A surface crowded with arginine poses a particular problem of recognition. Each arginine offers a positive charge, a flat guanidinium group and a flexible hydrocarbon stem, and a partner must meet these well enough to compete with water. The site studied here was such a surface, on an ATP-dependent RNA helicase HrpB C-terminal domain-containing protein from Terriglobia. All structures and effects described here came from computation, and none was measured by experiment.

The target sequence, possibly a single domain of the protein, was: MTPGRRSQRGSGFPEIAPERLRLPGGRQVRVHYERDQPPWIASRLQDFFGMRETPAVARGAVPLVVRLLAPNQRPMQMTSDLAGFWQRLYPQVRKELARRYPKHVWPERP

The starting design, a 63-residue minibinder, was: MKMTEEELDEALDAEVDALFDAMLERAAKRGGPPTTEEEDDFEDKADRLLRKYDRKIAEARAQ

The target presented R20, R27, Q28, R30 and R44 on strands, a loop running from P71 to R74, and R100 on a helix. In the starting model, the binder's first helix set D9 against target R74 and R100, and L12 and D13 against target N72. Its second helix reached the strand arginines through T36, E39 and D40, and the target loop through A46, L50 and D54.

The first design, D9->E/F42->M, appeared beneficial to predicted binding. On the binder's first helix, the longer E9 kept the salt bridge to target R74 but gave up the one to R100. On the second, F42 had grazed target R27 and Q73, whereas M42 grazed only R27. Binder F20 now packed against both of those residues, perhaps because removing a nearby ring made room for it. Neither replacement could be credited alone, and both entered the running best.

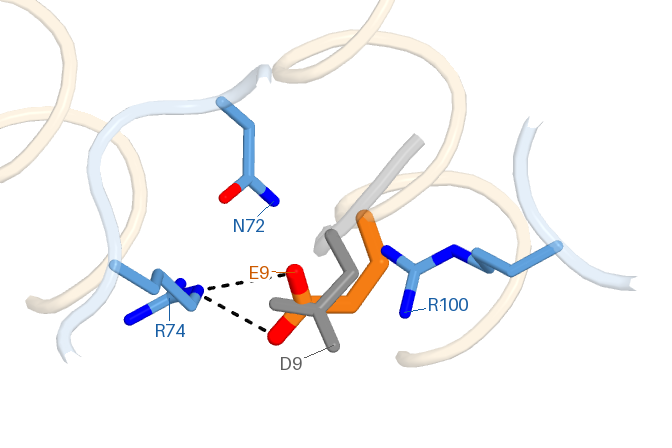
Binder D9->E beside target N72, R74 and R100, with the old side chain gray, the new one orange and target residues blue. These views use one predicted model apiece and draw its polar contacts as dashes; some don't hold up in repeat predictions, and the text doesn't count them.

Carrying E39->Q, the binder was expected to attach less firmly. E39, on the second helix, had lain against target R27 and formed a salt bridge with it. Glutamine, similar in size but neutral, only brushed target R27 and Q28, and binder F20 lost its packing on R27 and Q73. The charge may have held the arginine where the ring could also reach it. E39 was retained.

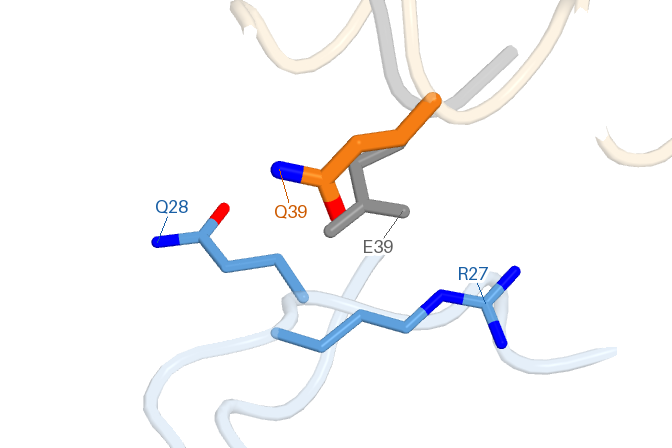
Binder E39->Q with target R27 and Q28.

D17->Y/M42->I was a large predicted loss for binding. Binder D17, on the first helix, had hydrogen-bonded to target H104, while M42 had lightly touched target R27. With a bulky phenol at one position and a branched side chain at the other, the binder could not be placed reliably. The cause remained unassigned, and both replacements were dropped.

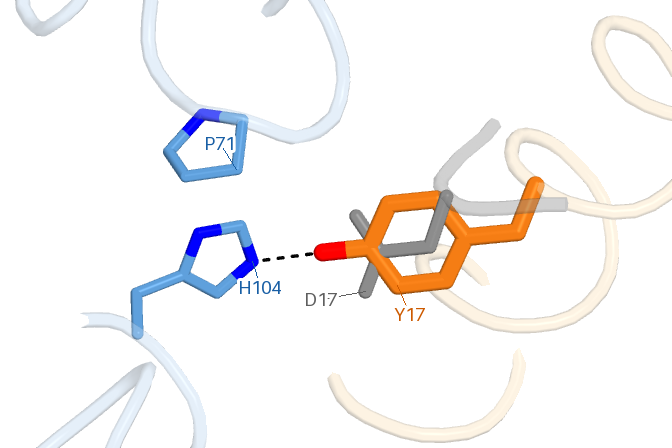
Binder D17->Y with target P71 and H104.

Against the running best, E9->L/E43->T was predicted to give a much poorer binder. Binder E9 had formed a salt bridge with target R74, and E43, on the second helix, with target R27. Neither leucine nor threonine can pair with a charge in this way, and no trustworthy model of the complex emerged. Lost charge pairing was a plausible cause, though the share of each position was unknown. Both glutamates stayed.

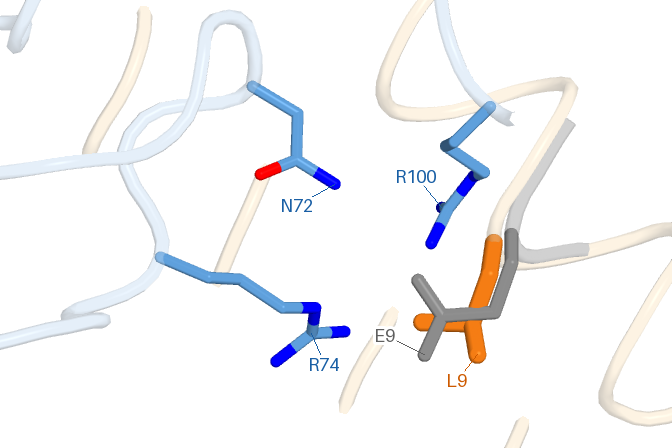
Binder E9->L with target N72, R74 and R100, the variant laid onto the earlier design's pose.

M23->L appeared favorable for binding in the prediction. This position on the binder's first helix made only glancing contact with target R27, before and after. The new interaction arose elsewhere, as a hydrogen bond from binder E39 to the backbone of target Q28. Leucine is less flexible than methionine and sits well in helices, so it may have steadied its surroundings, but its own contacts did not explain the gain. L23 joined the running best.

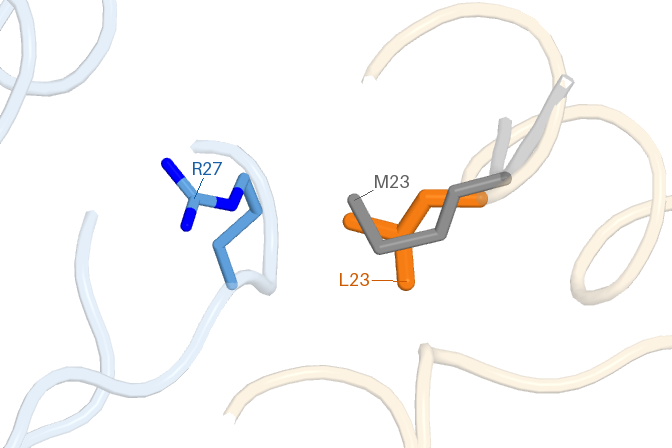
Binder M23->L beside target R27.

With F20->Q/P33->H, the binder was predicted to hold the target far less firmly. The ring of binder F20 had by now packed against target R27, R44 and Q73, spanning strands and loop, whereas glutamine merely skimmed R44, P71 and H104. In the binder's own loop, P33 had grazed target R22 and G26, and histidine found no stable partner. The hydrogen bonds from binder D17 to target H104 and from binder E39 to the target Q28 backbone also disappeared. Losing the ring probably mattered, although the proline might have too, and the pair was discarded.

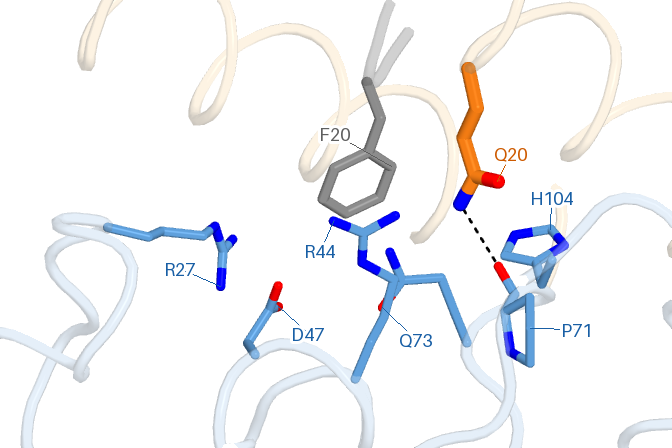
Binder F20->Q among target R27, R44, P71, Q73 and H104.

F20->L, made alone, was a large loss for computed binding. The packing on target R27, R44 and Q73 gave way to a complex with no dependable arrangement. Leucine is hydrophobic but smaller than phenylalanine, and it lacks the flat aromatic face that can lie against guanidinium and amide groups. Hydrophobicity alone therefore seemed insufficient, and F20 was kept.

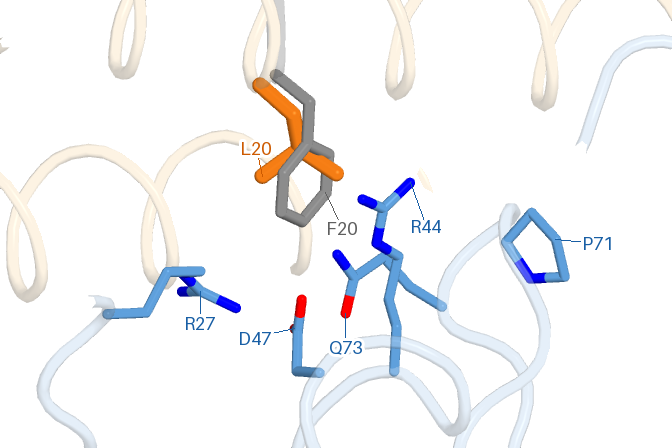
Binder F20->L with target R27, R44 and Q73.

Relative to the running best, E39->R was predicted to make a far poorer binder. The arginine still packed on target R27 and found a salt bridge with target D47, but it put a positive charge beside R27 and forfeited the hydrogen bond to the target Q28 backbone. Binder F20 lost its packing on target R27 and Q73, and binder D40 its bridge to target R30. Together with the milder setback from glutamine, this suggested an order of preference at position 39: negative, then neutral, then positive. The glutamate remained.

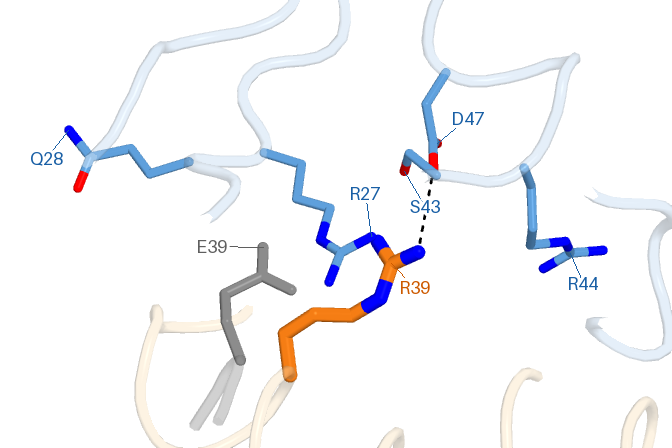
Binder E39->R with target R27, Q28 and D47.

D13->T appeared inconsequential for predicted binding. On the binder's first helix, D13 had hydrogen-bonded to target N72, bridged to R100 and packed on Y101, and threonine preserved only the packing. Its neighbors may have compensated, since binder E9 gained a hydrogen bond to target N72 and packing on R74, while binder V16 came to rest on target Q73. A well-connected residue was thus not necessarily an indispensable one. With no clear advantage to the change, D13 stayed.

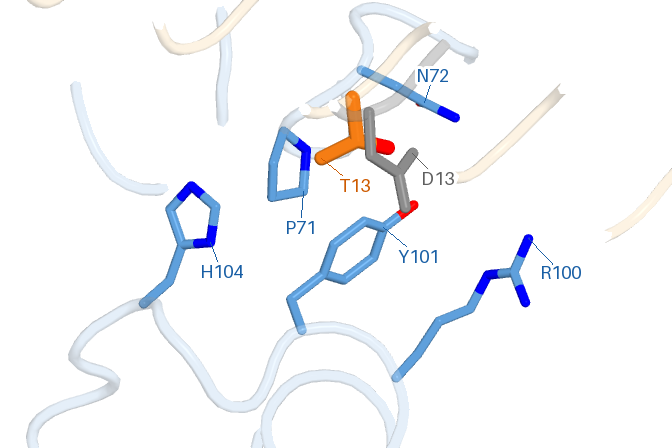
Binder D13->T with target N72, R100 and Y101.

Carrying L23->R, the binder was expected to attach much less firmly. Like leucine, the arginine made only marginal contact with target R27, yet binder F20 no longer packed on R27 and binder E39 lost its hydrogen bond to the target Q28 backbone. A positive charge near R27 may have unsettled an arrangement that both uncharged residues, methionine and leucine, had allowed. L23 was retained.

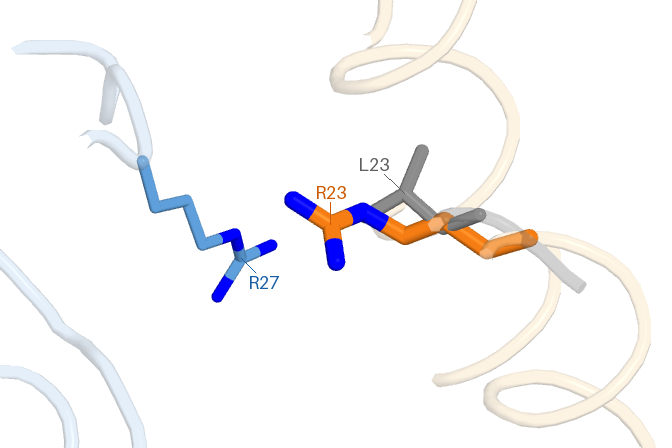
Binder L23->R beside target R27.

L12->W/P33->Q was a large predicted loss for binding. Binder L12, on the first helix, had packed on target N72. Tryptophan kept that contact, hydrogen-bonded to the N72 backbone and reached target R74, while binder Q33 hydrogen-bonded to target R22, which proline had only grazed. Binder L50 did lose its packing on target Q73, but the contacts otherwise looked richer and did not readily explain the result. Neither replacement was adopted.

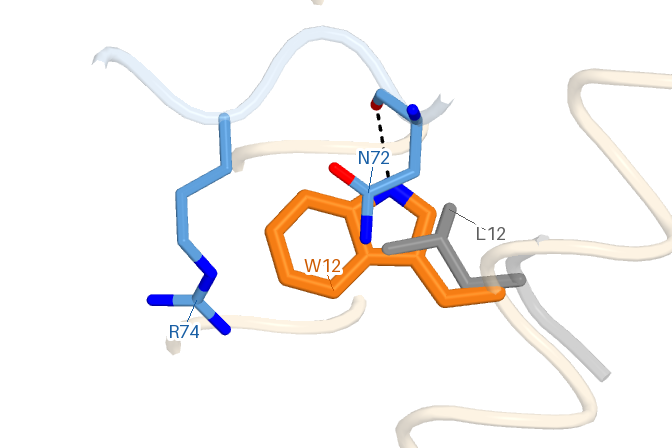
Binder L12->W with target N72 and R74.

Compared with the running best, V16->I/F20->N was predicted to leave a much poorer binder. On the first helix, I16 extended valine's packing on target N72 to include Q73. A turn away, binder N20 offered a hydrogen bond to target R27 in place of the ring's broad contact with R27, R44 and Q73. The earlier result with leucine made the missing ring the likelier cause, although isoleucine's effect was not isolated. The pair was set aside.

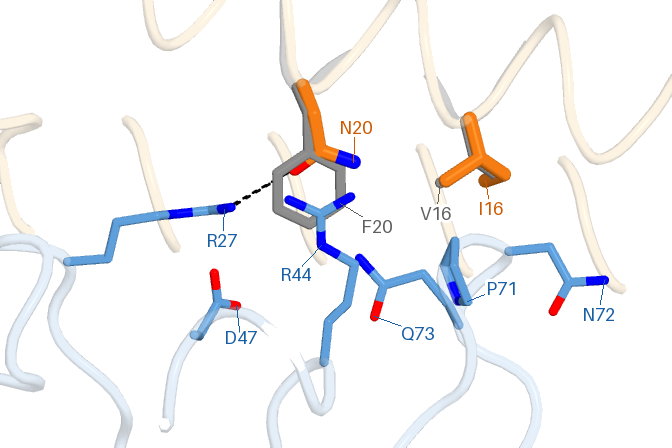
Binder V16->I/F20->N with target R27, R44, N72 and Q73.

L50->F appeared strongly detrimental to predicted binding. L50, on the binder's second helix, had packed on Q73 and R74 of the target loop, and with phenylalanine no credible binding arrangement was found. The larger, rigid side chain may not have fitted, so a nearby arginine did not by itself make a good site for a ring. L50 stayed.

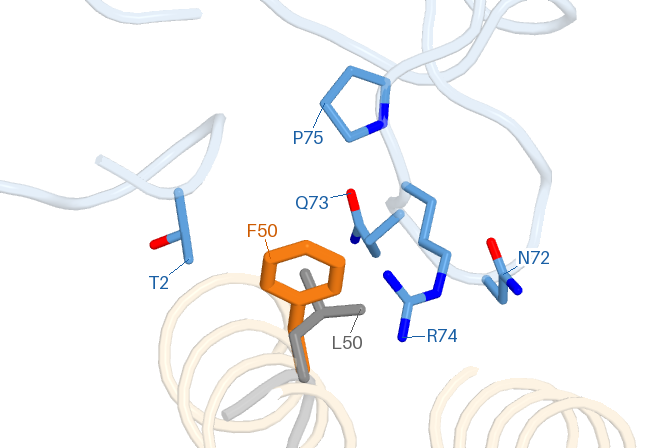
Binder L50->F with target N72, Q73, R74 and P75.

Bearing L12->I/F20->M, the binder was predicted to attach far less firmly. Binder I12 maintained the packing on target N72 and added R74, but binder M20 only brushed target R44, without the ring's contacts to R27 and Q73. A flexible hydrophobic chain seemed no better a substitute for phenylalanine than a branched one, though I12 might have contributed. Both replacements were dropped.

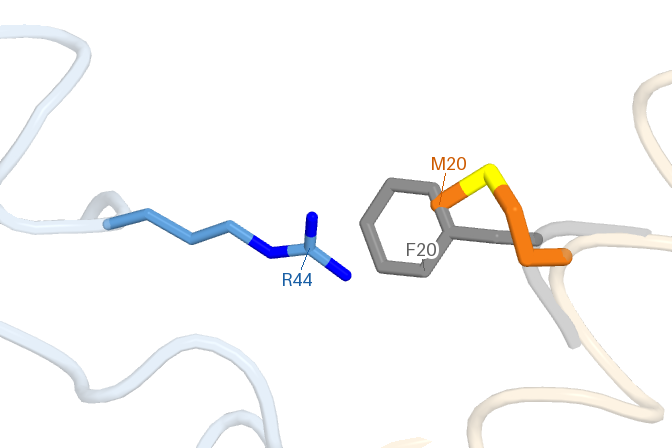
Binder F20->M with target R44, the old binder laid onto the new pose.

F20->H was a loss for computed binding, though a smaller one than in the other designs altering this position. Histidine packed on target R44 and hydrogen-bonded to R44 and Q73, but no longer packed on R27. Binder V16 gained packing on target Q73, and binder D17 a salt bridge to target R44. A flat ring, even a small polar one, apparently preserved part of phenylalanine's role. F20 remained.

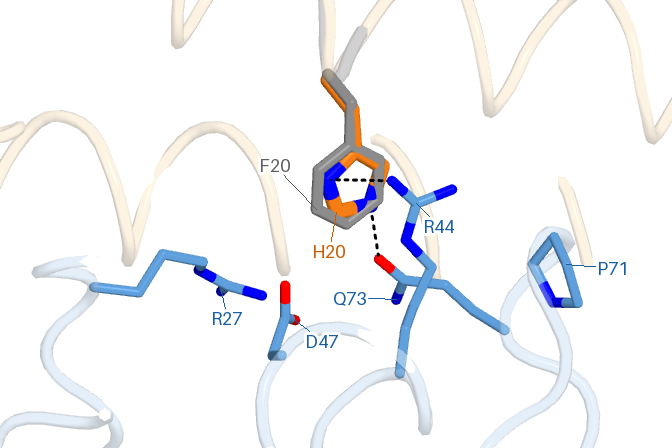
Binder F20->H among target R27, R44 and Q73.

Against the running best, D40->E was predicted to make a better binder. Both acids, on the second helix, formed salt bridges with target R20 and R30. With glutamate, however, binder P33 packed on target G26, binder T36 hydrogen-bonded to target Q28, and binder E39 packed on Q28 as well. The extra methylene may have let the charges pair while the neighboring residues settled more closely against the strands. E40 was carried forward.

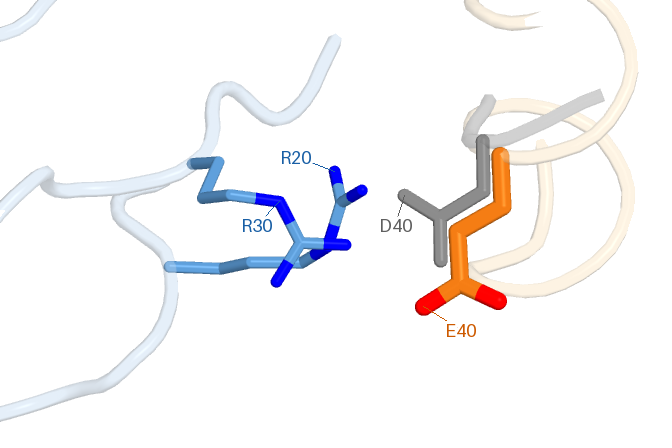
Binder D40->E with target R20 and R30.

E40->Q appeared highly detrimental to modelled binding. Glutamine retained the length but exchanged the salt bridges to target R20 and R30 for a hydrogen bond to R20, and binder P33 lost its packing on target G26. The position seemed to need negative charge first, with length a refinement. E40 was kept.

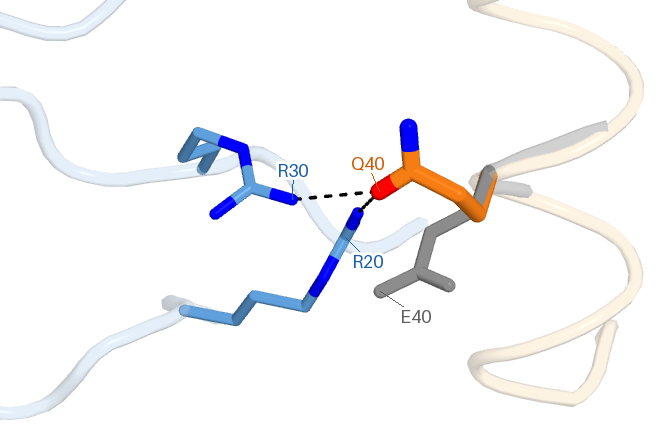
Binder E40->Q with target R20 and R30.

Carrying T36->S/L50->K on its second helix, the binder was expected to attach much less firmly. Serine kept the hydrogen bond to target Q28 but, lacking threonine's methyl group, lost the packing on target R20. Lysine packed on target Q73 but no longer on R74, whose charge may have repelled it. New packing of binder P33 on target R22 and a hydrogen bond from the binder P34 backbone to target Q28 evidently did not compensate. The two effects could not be separated, and neither replacement was kept.

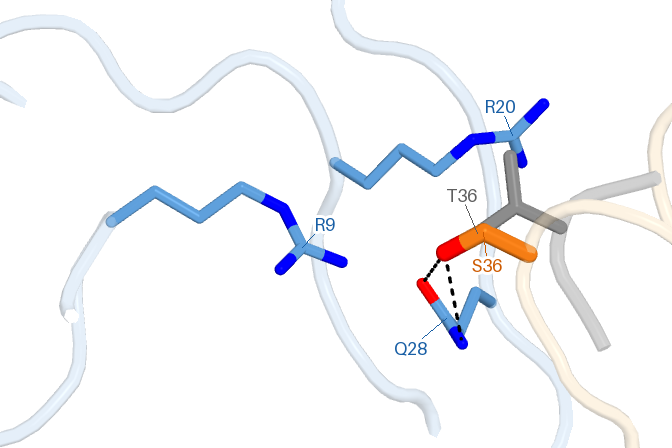
Binder T36->S with target R20 and Q28.

The best design overall therefore carried D9->E/M23->L/D40->E/F42->M. It was predicted to bind far better than the starting design, with a confidently modelled interface.

Its sequence was: MKMTEEELEEALDAEVDALFDALLERAAKRGGPPTTEEEEDMEDKADRLLRKYDRKIAEARAQ

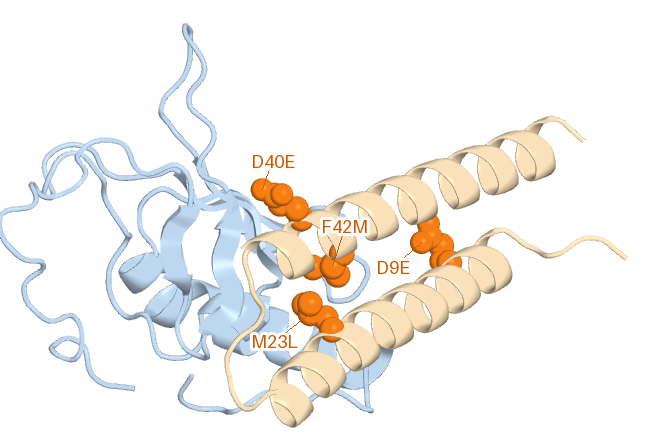
The whole final complex, with the target pale blue, the binder pale orange and side chains that differ from the start as orange spheres.

The predictions favored a binder that met this target's arginines with both acids and an aromatic ring. The clearest preferences were for glutamate at binder position 39, against target R27 and Q28, glutamate at 40, between target R20 and R30, and phenylalanine at 20, across target R27, R44 and Q73. Leucine was preferred at binder position 23, near target R27, and at 50, against the target's Q73 and R74. Supporting contacts, whose individual worth was not isolated, came from binder E9 and D54 with target R74, E43 and T36 with target R20, L12 and V16 with target N72, D17 with target H104, and P33 with target G26. Binder position 13 tolerated threonine. The predictions disfavored neutralizing the acids at 39 or 40, placing positive charge near target R27, putting phenylalanine at 50, and trading the ring at 20 for an aliphatic or small polar side chain, even one that made new hydrogen bonds.